Side-chain swaps in a nanobody modelled against YafQ

The target is the mRNA interferase YafQ from Gammaproteobacteria: MLELELATQFKRDLKKIVKQGKDRKLIDSIVGQLQREEPLHPKHQDHNLSGNWHGYRECHITPDWLLIYKVIKDECMQLLRLSRTGSHSDLFK

The starting nanobody, numbered sequentially along its chain, is: EVQLLESGGGEVQPGGSLRLSCAASGFTFSSETMSWYRQAPGKQREWVSEILSGGETDYAESVKGRFTISRDNAKNTLYLQMSSLRAEDTAVYYCAKYSQLQNGNNTIHWGQGTLVTVKP

The predicted pose of the binder on its target:
């Protein structure tokens, strides 16, 4: 089971999403699945990112609610790093 | 072969400053996310800061406002400017480069580390 690591910006993003009335249970469920290394249902469109975000993955909590994350499996550490969450426009300007 | 060589560590008093450098070779530095990690005696290695290829940065809460990560792509060099140093910042600091596997998971290439000691 991956250890959870929250980026500073992710914590701020999450506060914004909750203030907007989004259901936190939805992202908590996806994060739990990722920590257990379970494949996400295809509707979540989990995929590798490229370009500036090379090395990161993205999935859709809902169609316009994204989670950007990185999985690190190294000799020293087994981490799920949560980097950003929010709408396309908020994350990709 | 990926090589990362940290330098700039040393002994400093509380409140002091140090600048760490990491000379990189064996890969296209400008296209990679780079990170600093640290490991205090008896503790697990922990993430400190990260800089994306496009220059976006993020920091652990414990160092935000005191540490600044930067990169010079022309020199293939990663930097960590540390200020307002505290005893709890004492650690070996590691430069890190990620390698993404086909399954999307990342492994890490580590430098040798540079020791930062903040004396009480």
């Amino acid at each position: 089971m991956l250890e959870l690591e929250l980026a500073t910006q992710f914590k701020r993003d999450l506060k914004k999403i909750v203030k907007q009335g989004k259901d936190r249970k939805l992202i908590d469920s996806i994060v739990g699945q990722l920590q257990r290394e379970e494949p996400l249902h295809p509707k979540h469109q989990d995929h590798n990112l490229s370009g500036n975000w090379h090395g990161y993955r993205e999935c859709h909590i809902t169609p316009d609610w994204l989670l950007i994350y990185k999985v690190i499996k190294d000799e020293c550490m087994q981490l799920l790093r949560l980097s950003r969450t929010g709408s396309h426009s908020d994350l990709f300007k | 072969e990926v090589q990362l060589l940290e330098s700039g560590g040393g002994e400093v008093q509380p409140g002091g400053s140090l600048r760490l450098s990491c000379a990189a070779s064996g890969f296209t530095f400008s296209s990679e996310t780079m990170s600093w990690y640290r490991q205090a005696p008896g503790k697990q290695r922990e993430w400190v800061s990260e800089i994306l290829s496009g220059g976006e940065t993020d920091y652990a809460e414990s160092v935000k406002g005191r540490f600044t990560i930067s990169r010079d792509n022309a020199k293939n060099t990663l930097y960590l400017q540390m200020s307002s140093l505290r005893a709890e910042d004492t650690a070996v600091y590691y430069c890190a480069k990620y390698s993404q596997l086909q399954n999307g998971n990342n492994t890490i290439h580590w430098g040798q580390g540079t020791l930062v000691t903040v004396k009480p």

All structures and binding effects here are computed predictions, and experiments might show otherwise.

The first mutant combines S99T and I108P in CDR3 and is predicted to be advantageous. Pro108 keeps the isoleucine's packing against target Ile72 and also reaches Asp74, while position 99 makes no lasting contact before or after. Proline may steady the loop, but either swap could be responsible. Both enter the working design, against which each new mutant is judged.

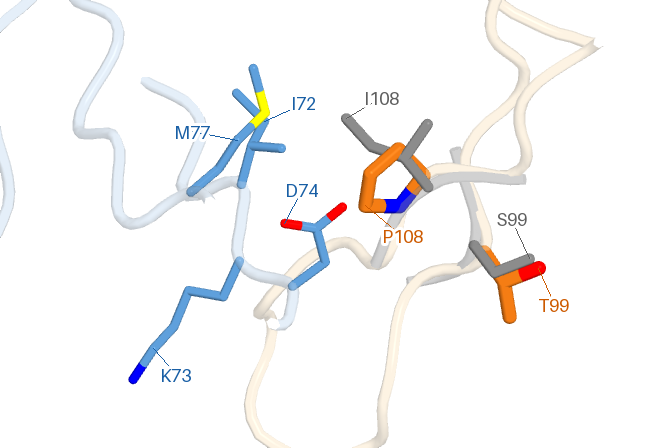
I108P and S99T with target Ile72 and Asp74, old side chains in gray, new ones in orange and target residues in blue. Each close-up shows one of several predicted models, with close polar atoms joined by dashes; the description keeps to bonds found in a majority of the models.

Pairing E56D in CDR2 with Y98K in CDR3 is predicted to be very damaging. Binder Glu56 only grazes target Asn52, whereas Tyr98 rests against the target's Lys70 and Ile72. A lysine there might repel Lys70, but the mutant cannot be placed reliably, so its contacts are unknown.

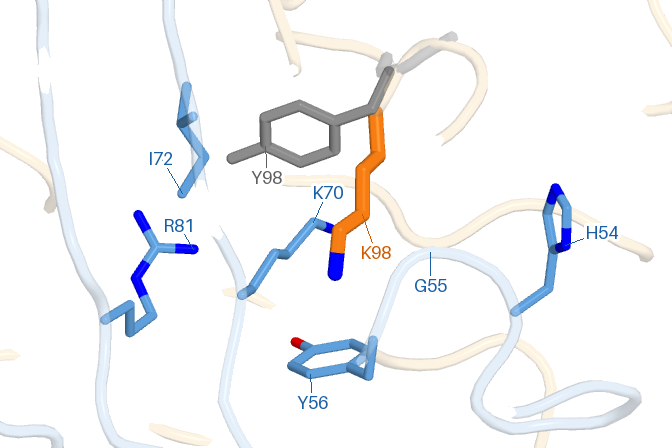
Y98K, overlaid on the working design's pose, near target Lys70 and Ile72.

With T33I in CDR1, the modelled interface improves. The threonine hardly reaches the target, but isoleucine lies against its Trp53 and Tyr56, and binder Glu50 gains a salt bridge to target Lys70. Trading a hydroxyl for more hydrocarbon probably suits the two aromatic rings, provided the side chain meets both. The working design takes up Ile33.

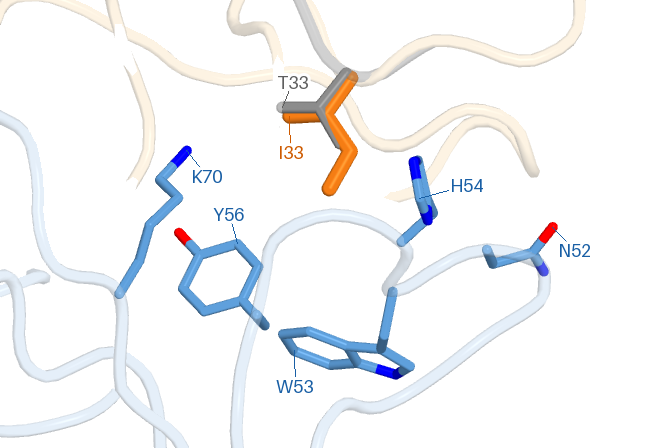
T33I beside target Trp53 and Tyr56.

The calculation strongly disfavors I33M together with the CDR3 swap T107S. Methionine touches target Tyr56 and Lys70 but gives up Trp53, while either residue at 107 merely brushes target Lys73. The lost tryptophan contact may contribute, though the swaps are not separated.

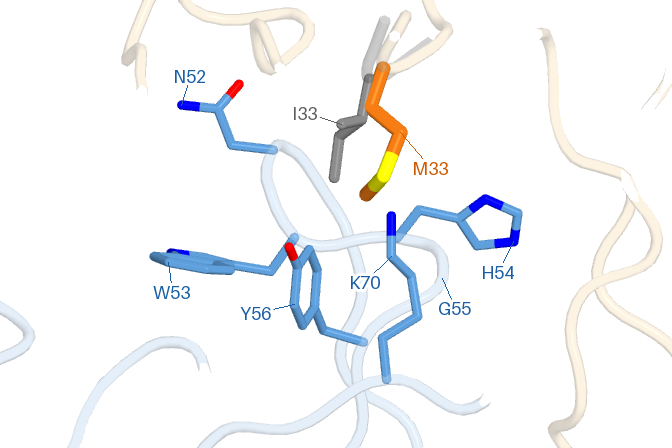
I33M among target Trp53, Tyr56 and Lys70.

D58V in CDR2 is predicted to diminish binding. The aspartate hydrogen-bonds to the backbone of Thr8 and Gln9 in a target helix. Valine leans on target Ala7 instead, and its nonpolar side chain cannot replace those bonds, which may explain the setback.

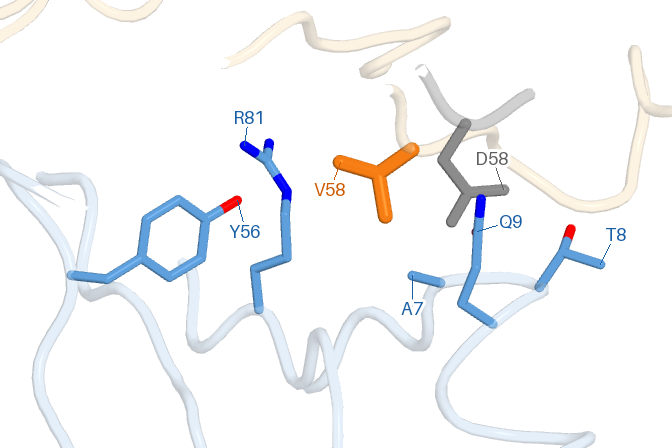
D58V near target Ala7, Thr8 and Gln9.

In CDR3, N105D is predicted to be harmless but no help. Aspartate keeps the contact with target Val71 and adds a salt bridge to Lys73, yet it also sits near the target's negative Glu37. Attraction and repulsion plausibly cancel, and the working design keeps Asn105.

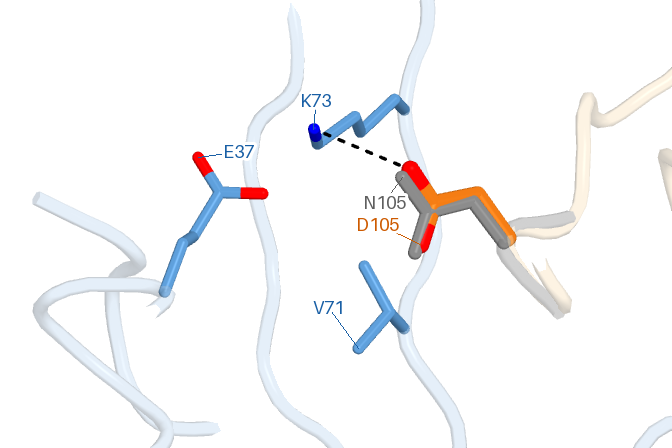
N105D with target Glu37, Val71 and Lys73.

The same swap one position along, N106D, is predicted to be severely harmful. The asparagine side chain hydrogen-bonds to the backbone of target Gly55 and Val71. Aspartate loses both bonds, although it keeps the main-chain pairing with the target strand and forms a salt bridge to its Lys70. An amide can donate hydrogen bonds and a carboxylate cannot, and the new charge pair apparently fails to compensate.

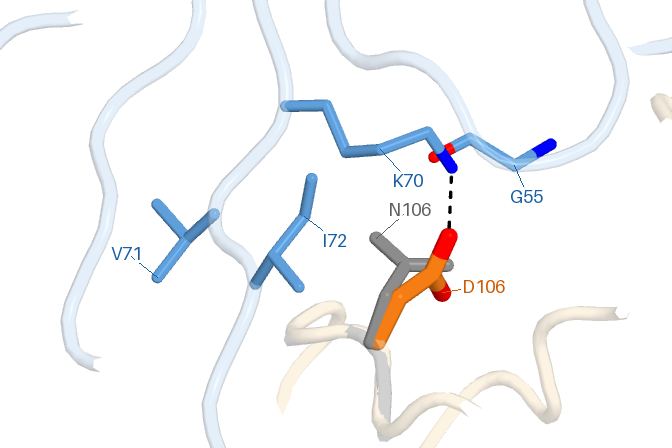
N106D with target Gly55, Lys70 and Val71.

With I33L, the modelled interface deteriorates sharply. Leucine retains target Tyr56 but, like methionine, loses Trp53. Since leucine and isoleucine are isomers, shape seems to matter here beyond hydrophobicity: branching next to the backbone may let isoleucine meet both rings.

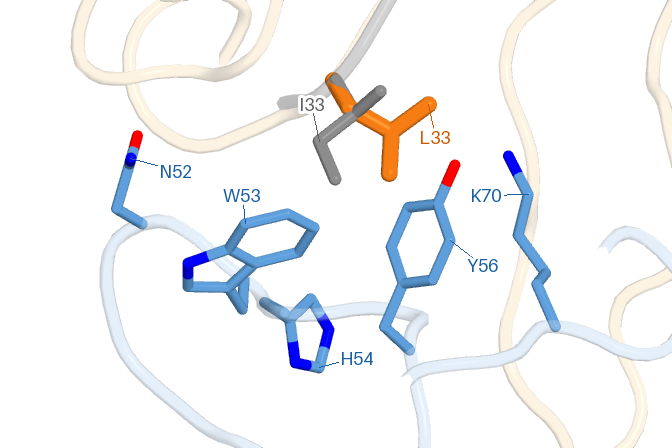
I33L beside target Trp53 and Tyr56.

A mutant carrying N105G and P108T is heavily disfavored by the calculation. The original residues cover target Val71, Ile72 and Asp74, and no dependable binding arrangement emerges for their replacements. Adding a glycine while removing a proline could leave CDR3 too flexible.

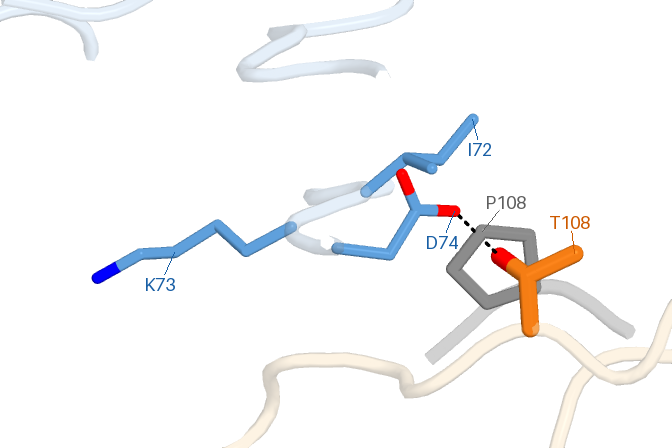
P108T near target Ile72 and Asp74.

G104Y with N106L, both in CDR3, is predicted to diminish binding greatly. Leucine cannot make the asparagine's side-chain bonds to target Gly55 and Val71, and tyrosine adds bulk where glycine only skims the target. Either could matter, but the modelled complex is too uncertain to tell.

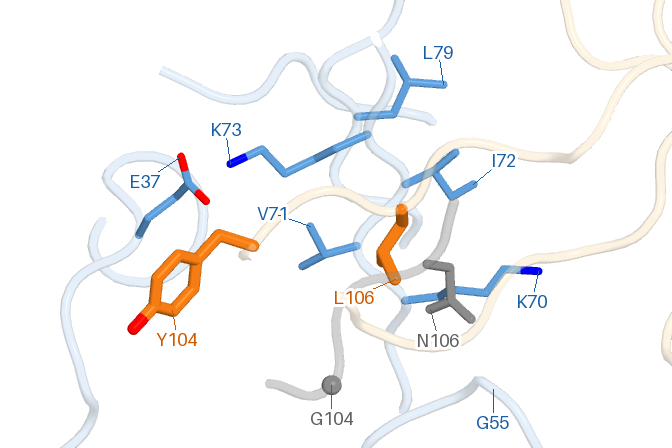
N106L and G104Y, overlaid on the working design's pose, with target Gly55, Lys70 and Val71.

Y98A is predicted to be highly damaging. Cutting the ring back to a methyl group removes its packing on target Lys70 and Ile72, and the binder's framework residues Tyr37 and Trp47 lose contacts too. A broad side chain seems necessary to cover this target strand.

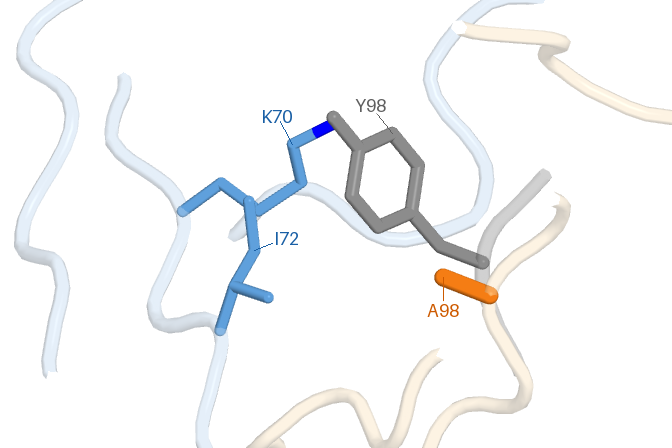
Y98A opposite target Lys70 and Ile72.

When D58L and Y98I come together, the modelled interface deteriorates badly. Leu58 touches target Gln9 without the aspartate's hydrogen bonds, while Ile98 loses target Ile72 and scarcely meets Lys70. Both losses echo earlier mutants, and both may contribute.

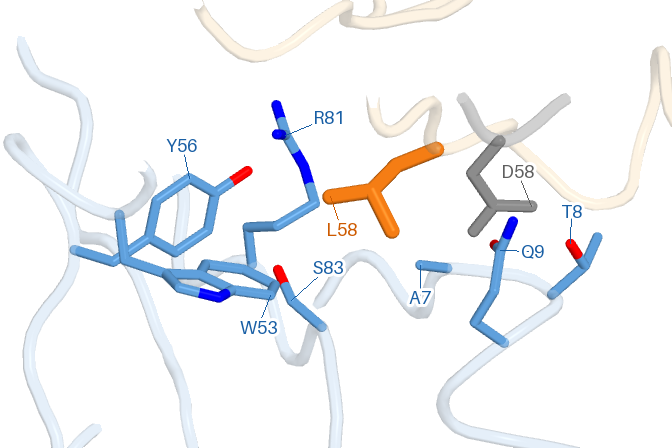
D58L near target Thr8 and Gln9.

N105D combined with P108V is predicted to be tolerated, with no net gain. Asp105 again bridges to target Lys73 while lying near Glu37, and Val108 keeps target Asp74 but lets go of Ile72. Neither swap is adopted.

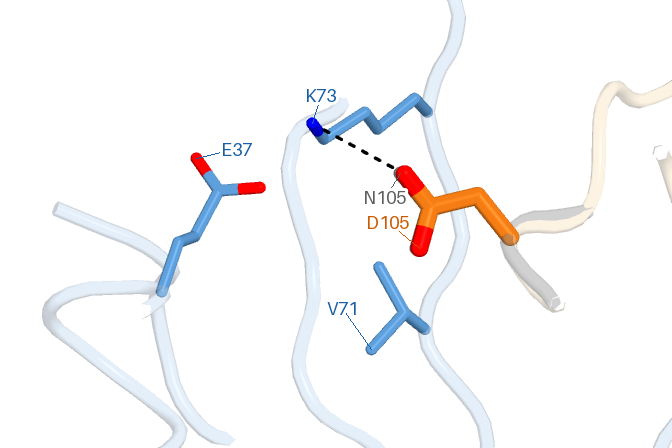
N105D alongside target Glu37, Val71 and Lys73.

On its own, P108V is predicted to be harmful. Valine again misses target Ile72, and it lacks the ring that restrains proline's backbone. The comparison with the previous mutant suggests that Asp105 offsets this cost, despite bringing no benefit alone.

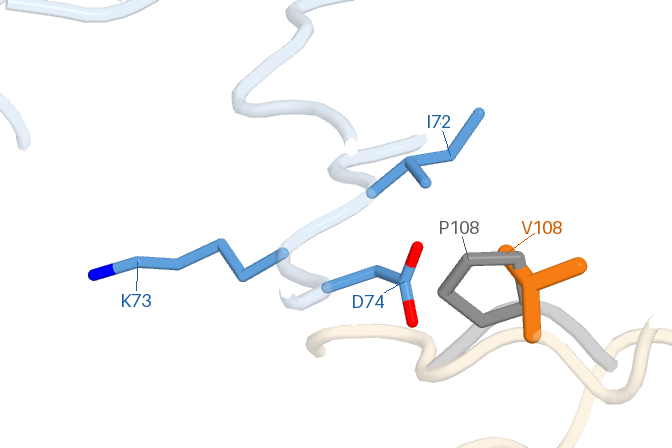
P108V near target Ile72 and Asp74.

The calculation disfavors L52I in CDR2. Isoleucine keeps the leucine's contact with target Trp53 and adds one with Asn52, so the contacts do not explain the result.

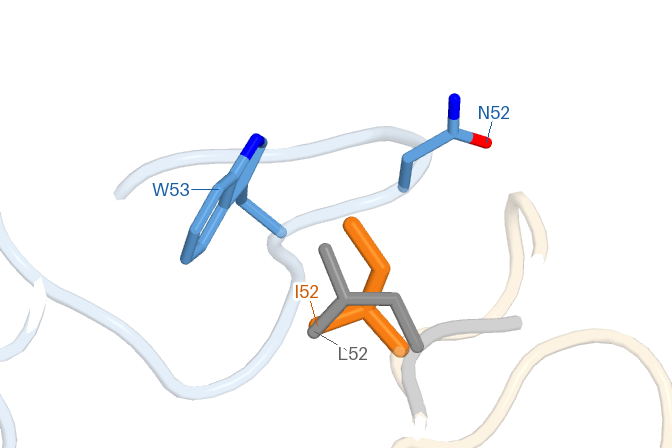
L52I beside target Asn52 and Trp53.

Y59F in CDR2, together with Y98N, is predicted to diminish binding steeply. Binder residue 59 bonds to target Thr8 through its backbone, and phenylalanine preserves that bond. The small, polar Asn98 makes only glancing contact with target Lys70 and Ile72, where the tyrosine ring rests. That loss resembles the one in Y98A, although a contribution from Y59F cannot be excluded.

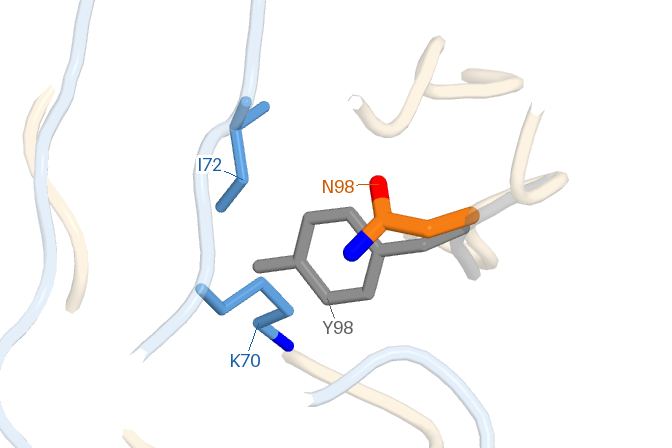
Y98N facing target Lys70 and Ile72.

The CDR2 pair L52K and G54E is predicted to be very harmful. Lys52 still lies against target Trp53, and both new residues engage target Asn52, but binder Tyr37 and Asp58 lose hydrogen bonds to target Glu5 and Thr8. The binder may shift, or partly burying two charges may be costly.

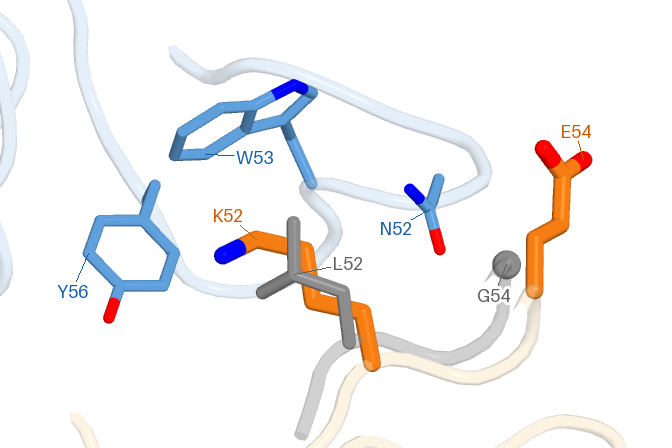
L52K and G54E with target Asn52, Trp53 and Tyr56.

Y98F is predicted to boost binding. Phenylalanine stays against target Ile72 but no longer presses on Lys70. No new contact accounts for the gain; perhaps the ring does the useful work and the hydroxyl is awkward to bury. Phe98 joins the working design.

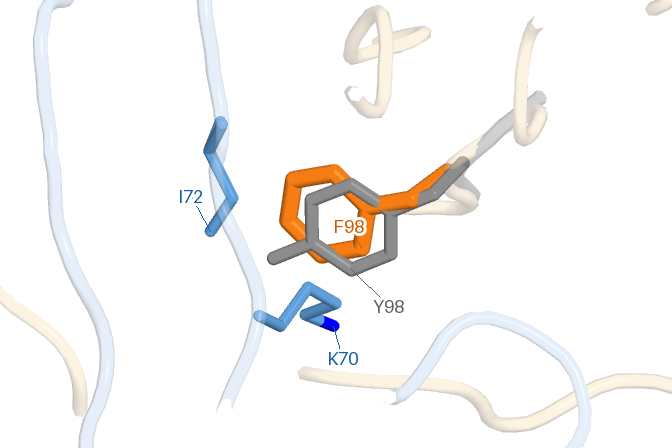
Y98F next to target Lys70 and Ile72.

T107E in CDR3 leaves the modelled interface about as good as before. Like the threonine, glutamate only grazes target Lys73, and no salt bridge forms despite the opposite charges. The side chain probably faces mostly solvent, and the working design keeps Thr107.

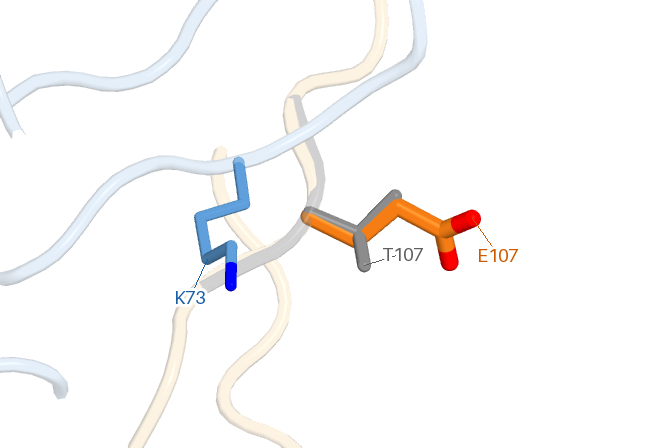
T107E near target Lys73.

The best design overall carries T33I, Y98F, S99T and I108P. Its interface is modelled with confidence, and it is predicted to be far better than the starting nanobody. Its sequence is: EVQLLESGGGEVQPGGSLRLSCAASGFTFSSEIMSWYRQAPGKQREWVSEILSGGETDYAESVKGRFTISRDNAKNTLYLQMSSLRAEDTAVYYCAKFTQLQNGNNTPHWGQGTLVTVKP

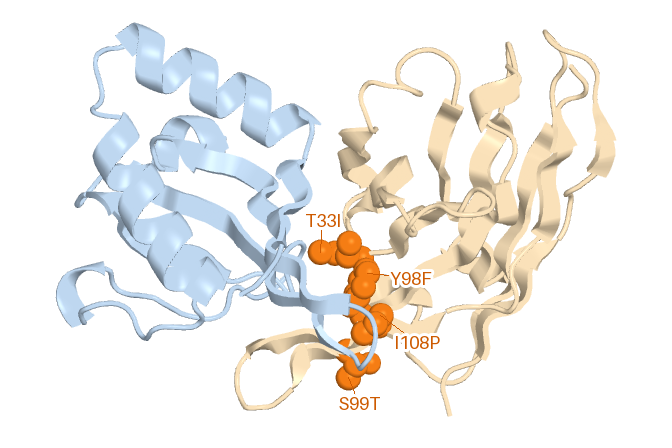
The whole final complex, with the target in pale blue, the binder in pale orange and the side chains that differ from the start as orange spheres.

Against YafQ, the predictions favor closely fitted nonpolar side chains at two patches. Target Trp53 and Tyr56 are best served by isoleucine at binder position 33, which meets both rings, with Leu52 also against the tryptophan. Target Ile72 calls for an aromatic ring at binder position 98, preferably phenylalanine, and for proline over valine at 108.

The favored polar side chains bond to the target's backbone: binder Asn106 to Gly55 and Val71, and binder Asp58 to Thr8 and Gln9. Binder Glu50 pairs with target Lys70 and Arg81, and framework residues Tyr37, Arg45, Trp47 and Trp110 together cover target Glu5, Ala7 and Met77, though no mutant tests these positions. Binder positions 105 and 107 accept an acidic residue without benefit.

The calculations argue against removing the ring at 98, putting leucine or methionine at 33 or isoleucine at 52, making 58 nonpolar, and giving up the amide at 106, even in exchange for a salt bridge.